Reshaping a minibinder against a bacterial universal stress protein

The chemical problem at this site is how to cover a greasy surface with a polar border. The target, a bacterial universal stress protein, presents a helix rich in alanine and leucine, flanked by glutamines, charged residues and loops. A binder has to bury the hydrocarbon while leaving those polar groups with partners or access to water.

Target sequence: MTFQHLLVATDGSELSQRALLQALALAKALGARLRILTVEGTLPVSLVGAGELVDTGAIEALMKAAQLQSQQILDTAAATAEQAGVSAEVVKRISAQPSMAILEEARSQACDLIVMASHGRRGLQGLLLGSETQRVLTQSSCPVLVVR

Starting binder, 90 residues: SYDEMEKMLKDLKGSKKAGKVIMIFLDYLYENGKKSIAKLLARKVIKFVVDDDDDDDDDDDDDDEDDVEEIINFMLNVIKVLKEEEEEEQ

Predicted complex (target, then binder):
């Protein structure tokens, strides 16, 4: 009946920010715990070193850049939660598949509601659900609140 | 220079020229001794920058403005990493 532990996914996009604000408002109104998750992408190994020695310096530079970007997303999310007056856990998962990271985090942390945008960093206004959102909806064992 | 590229990326991040700026930065990396980074970055960003109306399995509801802005933010972080590497070499 009443949700007690919400998970909200954010990728730093404007749509995901709306989902974050909604999750914060809902957690506050319900007195629920909130976990804010961002998923940091990986470099596919199959795209590395085509025909020559693997350039580990290039991989490391791009991985460091990804770490900087995910940290910026986390910092913004933490500031947003603080401004809303909501104590939230802000966490990062590293995965090539954001939907799987979201589902596993919800399961492992016993979240009873997933909050996410209808689209991530890709998508047109109001027409279709994003592929990661569709995958979460299809595979989630708990309710999913989709924010448009 | 990295400073010039950083300024260009920041100044044009929210503009309709953002796609051109992405390509200018990739070319800069390629021509300035960072071919491996340029190639890897191009593979990572082509999926998001040159999406067109093909019938692929991916969702075709793209937020092109958000995708391009996020790519530019990533490129700014690449510049930060590369600038730090040059400072450490000194």
């Amino acid at each position: 009946m009443t949700f007690q532990h919400l998970l909200v996914a954010t990728d730093g996009s404007e749509l995901s920010q709306r989902a974050l604000l909604q999750a914060l408002a809902l957690a506050k109104a319900l007195g629920a715990r909130l976990r804010i998750l961002t998923v940091e992408g990986t470099l596919p190994v199959s795209l590395v070193g085509a025909g020559e020695l693997v350039d580990t310096g290039a991989i490391e530079a791009l991985m460091k850049a990804a770490q900087l970007q995910s940290q910026q997303i986390l910092d913004t999310a933490a500031a947003t939660a603080e401004q809303a007056g909501v104590s939230a856990e802000v966490v990062k998962r590293i995965s090539a598949q954001p939907s799987m990271a979201i589902l596993e985090e919800a399961r492992s942390q016993a979240c009873d509601l997933i909050v996410m945008a209808s689209h991530g960093r890709r998508g047109l206004q109001g027409l279709l659900l994003g592929s990661e959102t569709q995958r979460v909806l299809t595979q989630s064992s708990c309710p999913v609140l989709v924010v448009r | 220079s990295y400073d010039e590229m950083e300024k260009m990326l920041k100044d044009l991040k929210g503009s309709k020229k953002a796609g051109k700026v992405i390509m200018i930065f990739l070319d800069y990396l390629y021509e300035n001794g960072k071919k491996s980074i340029a190639k890897l970055l191009a593979r990572k960003v082509i999926k998001f920058v040159v999406d067109d109306d093909d019938d692929d399995d991916d969702d075709d509801d793209d937020d092109d403005e958000d995708d391009v802005e996020e790519i530019i933010n990533f490129m700014l972080n690449v510049i930060k990493v590369l600038k730090e590497e040059e400072e450490e070499e000194q």

Nothing here is measured in an experiment; structures and binding effects alike are computational predictions.

In the starting model, the binder's third helix lays Ile37 and Leu40 against the target around Ala58, while its fourth helix brings Phe74, Asn77, Val78 and Val81 around target Ala65. An aspartate-rich loop joins these helices. Every edit is made in the binder, and each candidate is built on and compared with the current lead, initially the starting design.

When Asp62Ile is modeled, the complex is about as stable as before. Binder Asp62 lies in the loop without a steady target contact, whereas isoleucine rests against target Arg121. Binder Leu40 also picks up target Leu47. These additions bring no evident benefit, perhaps because a mobile loop makes a poor anchor, and the edit is set aside.

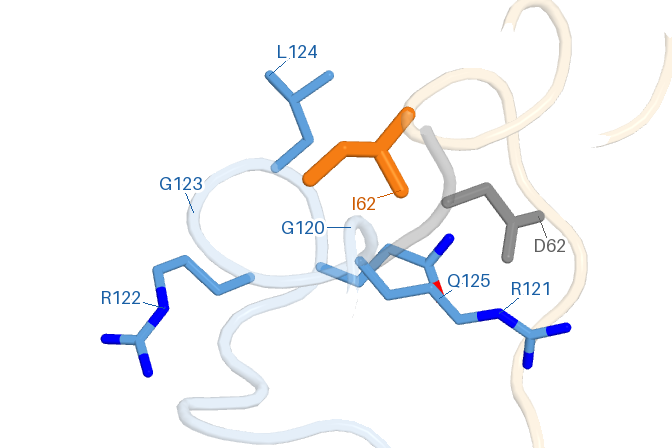
Asp62Ile near target Gly120 to Gln125, with the old side chain in gray, the new one in orange and target residues in blue. In every panel, a dashed line is a polar contact in that particular model; some don't hold up in repeat predictions, and the text doesn't count them.

With Phe48Leu + Asp63Thr in place, predicted binding stays level. Phe48, on the binder's third helix, has no steady partner, and leucine only grazes target Arg122. In the loop, a faint contact with target Gly120 gives way to equally faint ones with Gly123, Leu124 and Gln125. The binder shifts on the target, apparently exchanging one marginal arrangement for another. Neither edit is kept.

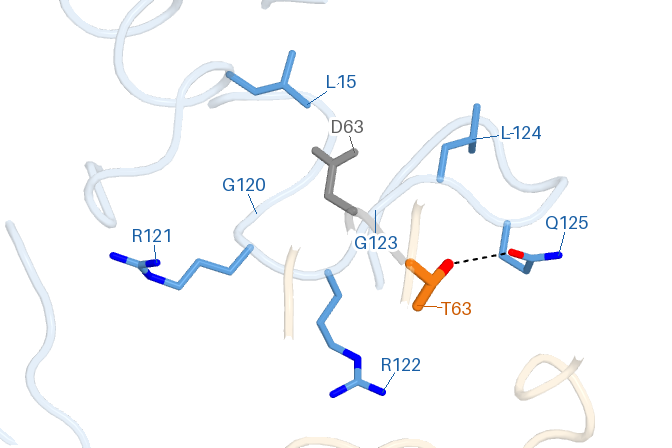
Asp63Thr near target Leu15 and the stretch from Gly120 to Gln125.

The Val81Ile candidate gives a predicted loss of affinity. Both side chains pack from the fourth helix onto target Ala61, Lys64 and Ala65, so the contacts alone do not explain the drop. Possibly valine already fills the available room and the extra carbon disturbs the fit between helices. Valine stays.

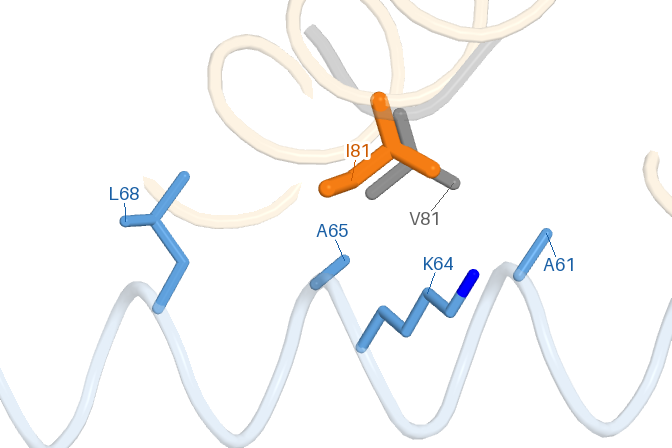
Val81Ile beside target Ala61, Lys64, Ala65 and Leu68.

What Phe74Gln does to predicted binding is to send it sharply down. The phenylalanine ring on the fourth helix covers target Leu62, Ala65, Ala66 and Gln69, and with glutamine the binder can no longer be placed reliably. A flexible, polar amide is probably a poor substitute for a broad nonpolar face on this patch. The edit is rejected.

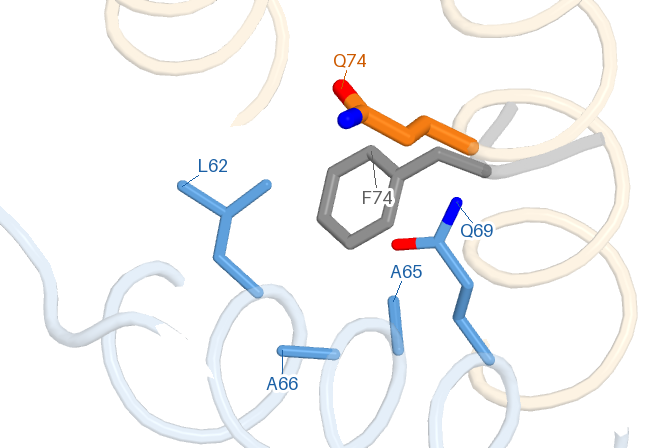
Phe74Gln with target Leu62, Ala65, Ala66 and Gln69.

Once Phe48Ala is introduced, the binder is predicted to be neither tighter nor weaker. Its placement shifts, but neither residue holds a steady target contact. Together with the earlier leucine result, this suggests that the ring at position 48 contributes little to the interface. The current lead is unchanged.

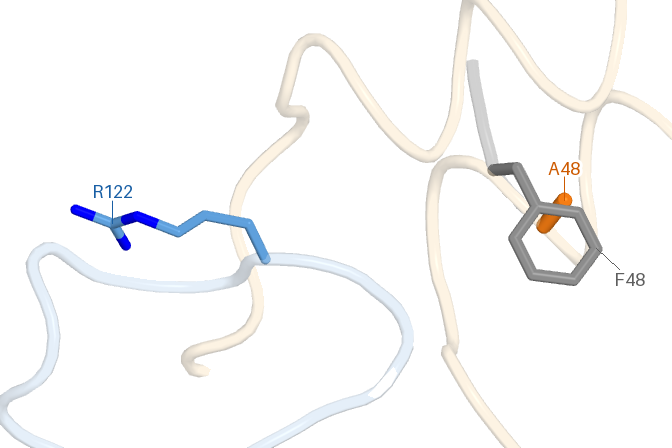
Phe48Ala with target Arg122.

Taken alone, Arg43Val may well bind as tightly as the current lead, going by the prediction. Arg43 leans from the third helix onto target Leu47; valine keeps that contact and adds target Pro44. A short hydrocarbon seems able to stand in for arginine's long stem here, with no advantage, so arginine remains.

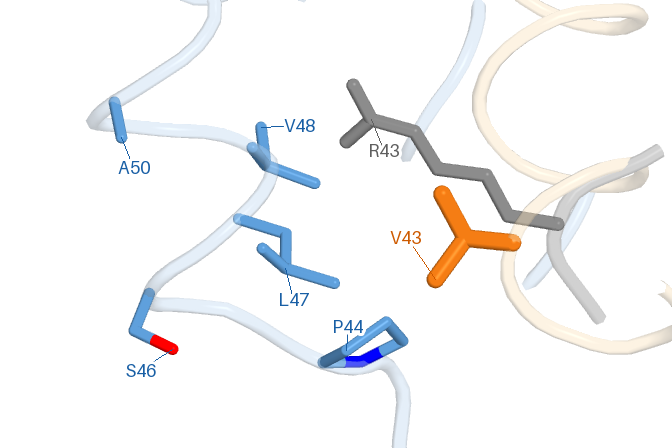
Arg43Val near target Pro44, Ser46, Leu47, Val48 and Ala50.

When Asp58Ala is modeled, the complex is essentially unaffected. This binder loop position has no steady target contact before or after, so removing its carboxylate neither breaks a lasting interaction nor creates one. The edit is not carried forward.

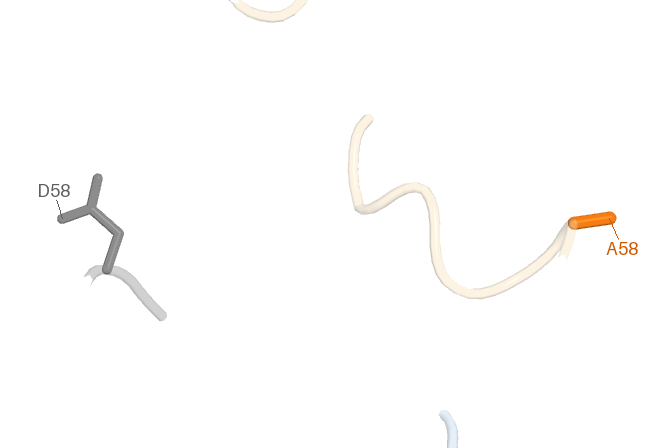
Asp58Ala, with the old binder laid onto the new pose and no target residue near enough to draw.

With Ile37Gln in place, predicted binding falls steeply. Ile37 packs from the third helix onto target Ala58, and the glutamine variant has no dependable docking arrangement. An alanine methyl offers an amide no hydrogen bond, so burying glutamine there would likely cost hydration with little in return. Isoleucine is retained.

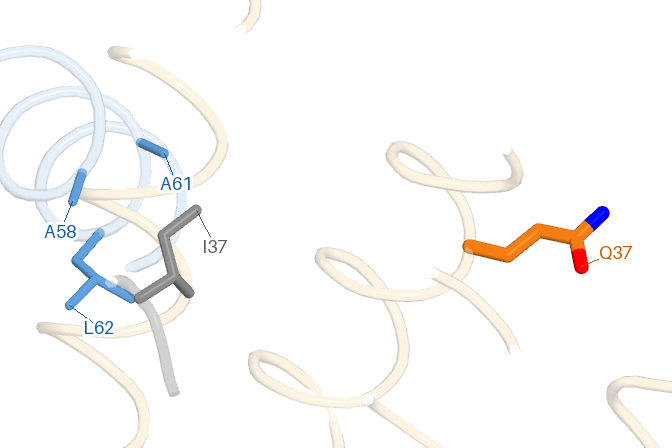
Ile37Gln near target Ala58, Ala61 and Leu62, with the variant laid onto the earlier design's pose.

The Asp59Leu + Phe74Tyr candidate gives a predicted gain in affinity. Loop residue Asp59 only brushes target Arg122 and Leu128, and leucine finds no steady partner. Tyr74 keeps the ring packing on target Leu62, Ala65 and Ala66 and the backbone hydrogen bond to Gln69, while adding a hydrogen bond to the backbone of Leu62. Its packing on Gln69 lapses, as does that of binder Arg43 on target Leu47. A hydroxyl anchoring the ring is a plausible source of the gain, although the edits are not tested separately. Both are carried forward in the new current lead.

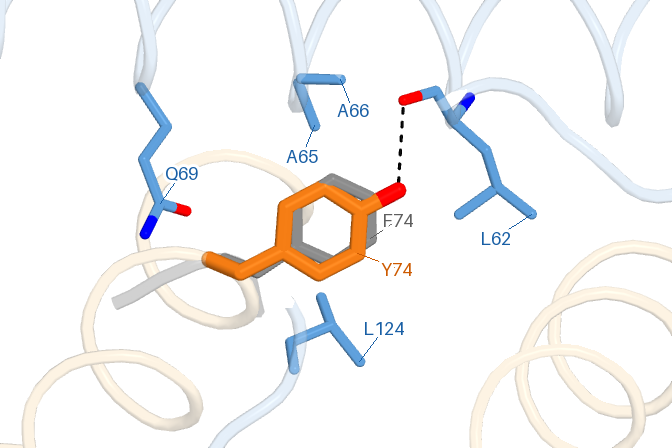
Phe74Tyr with target Leu62, Ala65, Ala66, Gln69 and Leu124.

What happens with Asp63Trp + Tyr74Ile is that predicted binding goes far down. No convincing placement survives. Asp63 had only skimmed target Arg122, while Tyr74 supplied both broad packing and a side-chain hydrogen bond, which isoleucine cannot make. Losing the ring fits the earlier glutamine result, but a bulky tryptophan in the loop could also be responsible. Both edits are dropped.

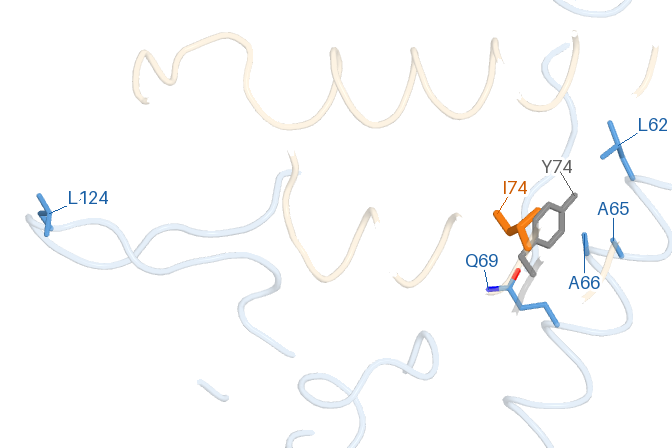
Tyr74Ile with target Leu62, Ala65, Ala66, Gln69 and Leu124.

Once Lys47Pro + Asp62Glu is introduced, the binder is expected to hold about as tightly as before. Binder position 47 has no steady target contact either way, and glutamate gives up the light touch of Asp62 on target Arg122. Binder Arg43 regains its packing on target Leu47. Proline usually disturbs a helix, yet this one in the third helix shows no net cost. Neither edit is adopted.

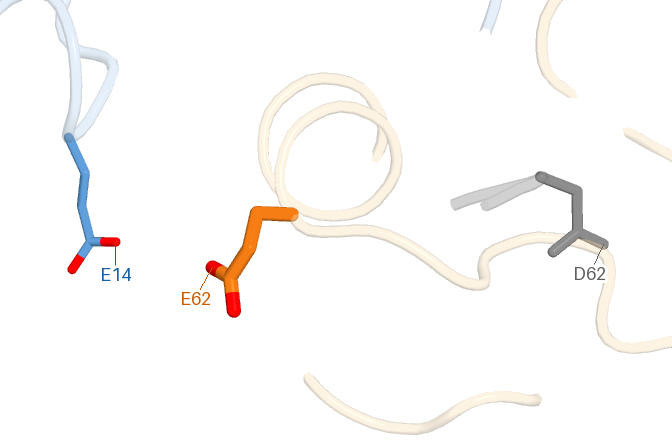
Asp62Glu with target Glu14, the old binder laid onto the new pose.

Taken together, Asp62Lys + Ile71His may well bind far less tightly than the current lead, according to the model. Lysine trades a glancing contact with target Arg122 for others with Ser131 and Arg135, and position 71 on the fourth helix has no steady target partner either way. The binder shifts, its Leu40 leaving target Ala58 as its Arg43 returns to target Leu47. A positive charge near arginines could be unfavorable, or histidine could disrupt the binder's own packing; this pair cannot separate the two. The candidate is discarded.

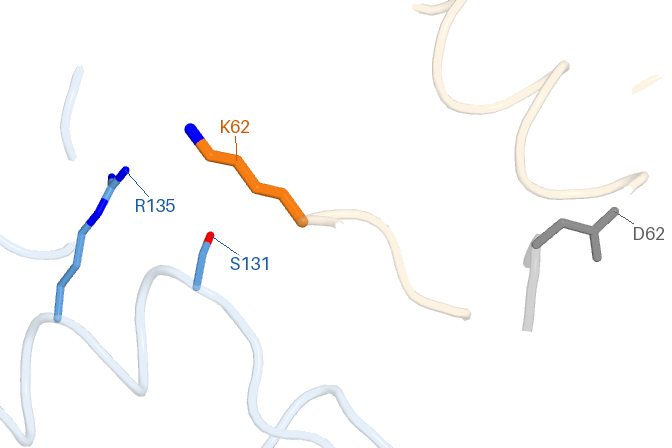
Asp62Lys with target Ser131 and Arg135, the old binder laid onto the new pose.

When Leu41Ile is modeled, the complex is strongly destabilized and loses any well-defined arrangement. Leu41, on the third helix, makes only slight contact with target Leu62, too little to explain the effect. Moving the side-chain branch next to the backbone may upset how this helix packs within the binder. Leucine stays.

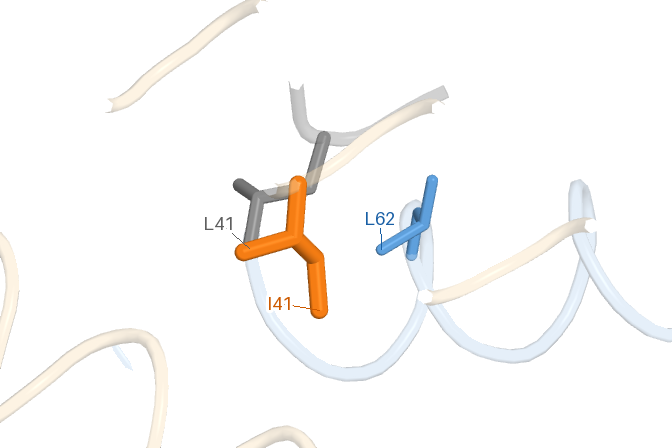
Leu41Ile with target Leu62.

With Arg43Ile + Asp66His in place, predicted binding holds steady. In the current lead, Arg43 forms a salt bridge with target Glu52, which isoleucine exchanges for light contact with Pro44 and Val48. Binder Asp66, early in the fourth helix, packs on target Ser13 close to the like charge of Glu14; histidine instead packs on target His119. A lost attraction and a relieved repulsion may cancel, or both may matter little. The pair is set aside.

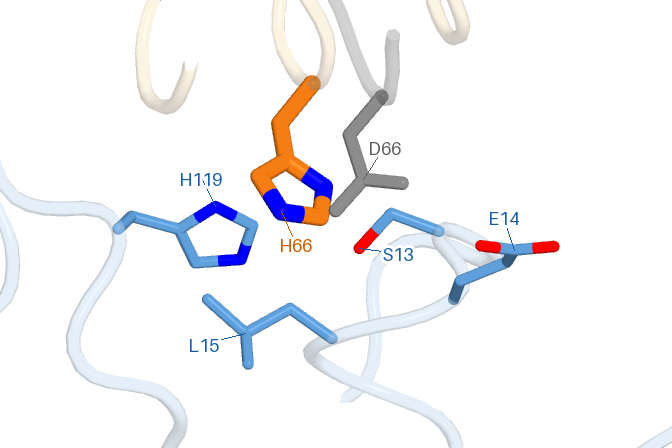
Asp66His near target Ser13, Glu14, Leu15 and His119, with the old binder laid onto the new pose.

The Glu70Pro candidate gives a predicted affinity gain. Glu70, near the start of the fourth helix, holds its negative charge close to target Asp11. Proline removes that charge, packs on target Asp11 and Ser13, and preserves the backbone hydrogen bond to target Gln69. Binder Glu69 also gains a hydrogen bond to the backbone of target Glu14. Less repulsion and a compact, rigid ring probably suit this acidic edge. The edit is carried into the current lead.

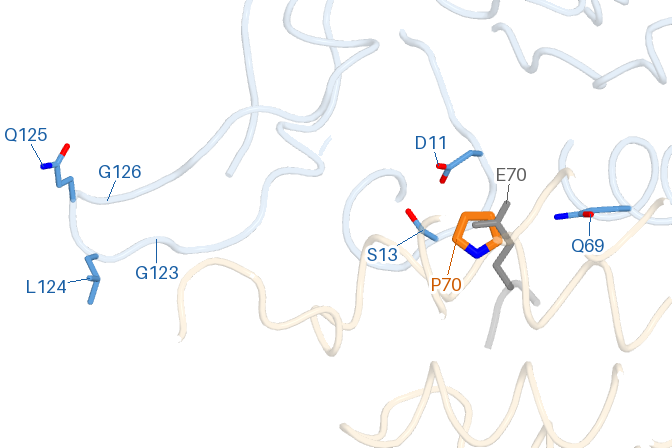
Glu70Pro near target Asp11, Ser13, Gln69 and Gly123 to Gly126.

What Asp61Thr + Val81Lys does to predicted binding is to lower it drastically, leaving no trustworthy placement. Binder Asp61 has no steady target contact, whereas Val81 sits against target Ala61, Lys64 and Ala65. A long, positive side chain among methyl groups and beside another lysine is the likelier cause, though the loop edit cannot be excluded. Neither is kept.

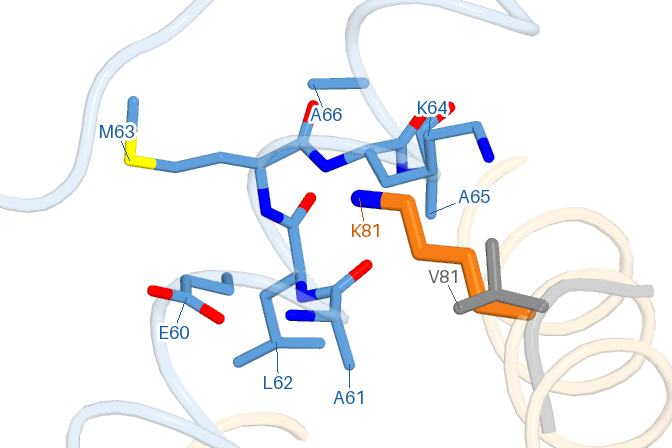
Val81Lys near target Glu60 to Ala66, with the variant laid onto the earlier design's pose.

Once Ile37Phe is introduced, the binder is predicted to become much weaker. Isoleucine packs on target Ala58 and Leu62; phenylalanine keeps those partners and reaches Ala61, while binder Leu41 also settles on target Leu62. The wider contact does not account for the loss. Given the glutamine result, this position seems to need the right shape as well as nonpolar character. Isoleucine remains.

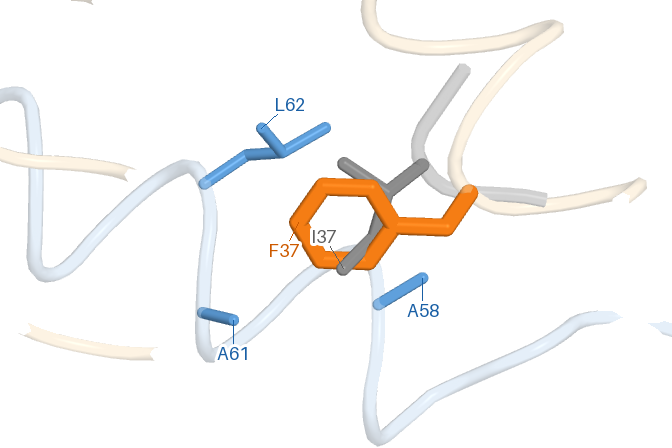
Ile37Phe with target Ala58, Ala61 and Leu62.

Taken alone, Asp11Glu may well match the current lead in predicted affinity. This position on the binder's first helix has no steady target contact with either residue, and the edit merely lengthens a side chain of the same charge. It is not retained.

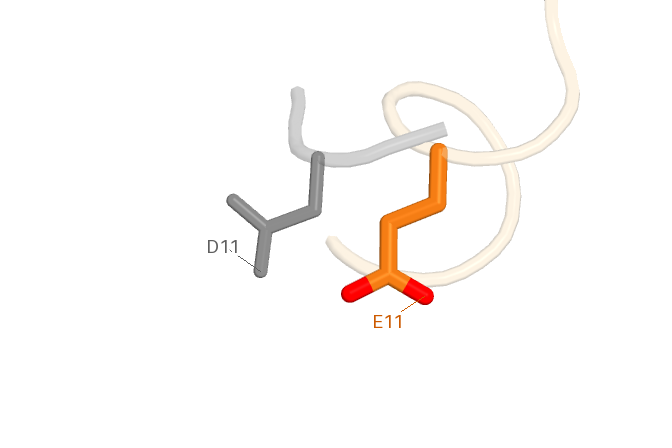
Asp11Glu in the binder, with no target residue near enough to draw.

The best design overall carries Asp59Leu + Glu70Pro + Phe74Tyr. It is predicted to bind far better than the starting design, with a confidently modeled interface.

Final binder: SYDEMEKMLKDLKGSKKAGKVIMIFLDYLYENGKKSIAKLLARKVIKFVVDDDDDDDDLDDDDDEDDVEPIINYMLNVIKVLKEEEEEEQ

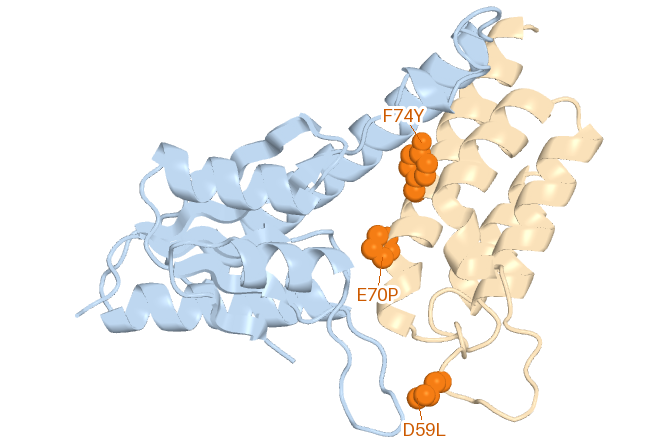
The whole final complex, with the target in pale blue, the binder in pale orange and side chains that differ from the start as orange spheres.

The predictions favor a closely fitted nonpolar face along the target helix from Ala58 to Ala66, supplied by binder Ile37, Leu40, Tyr74, Val78 and Val81. Position 37 does best with isoleucine, a medium-sized aliphatic residue, and position 81 with the smaller valine. Position 74 appears to want an aromatic ring, with tyrosine also offering a hydrogen bond to the backbone of target Leu62. Behind this face, leucine is preferred to its isomer at binder position 41.

Beside target Asp11 and Ser13, the predictions favor a compact, uncharged proline at binder position 70. The final model also has polar links from binder Ser36 to target Asp55, binder Asn77 to target Gln72 and binder Glu84 to target Lys64, although no edit tests their worth. Binder positions 11, 43, 48 and 58 tolerate the replacements tried, and no loop edit shows a benefit on its own.

The models argue against polar side chains on the nonpolar patch, extra bulk at binder positions 37 and 81, and a negative charge at position 70. They also give no reason to add contacts for their own sake: a side chain that touches more of this target can still be predicted to bind it worse.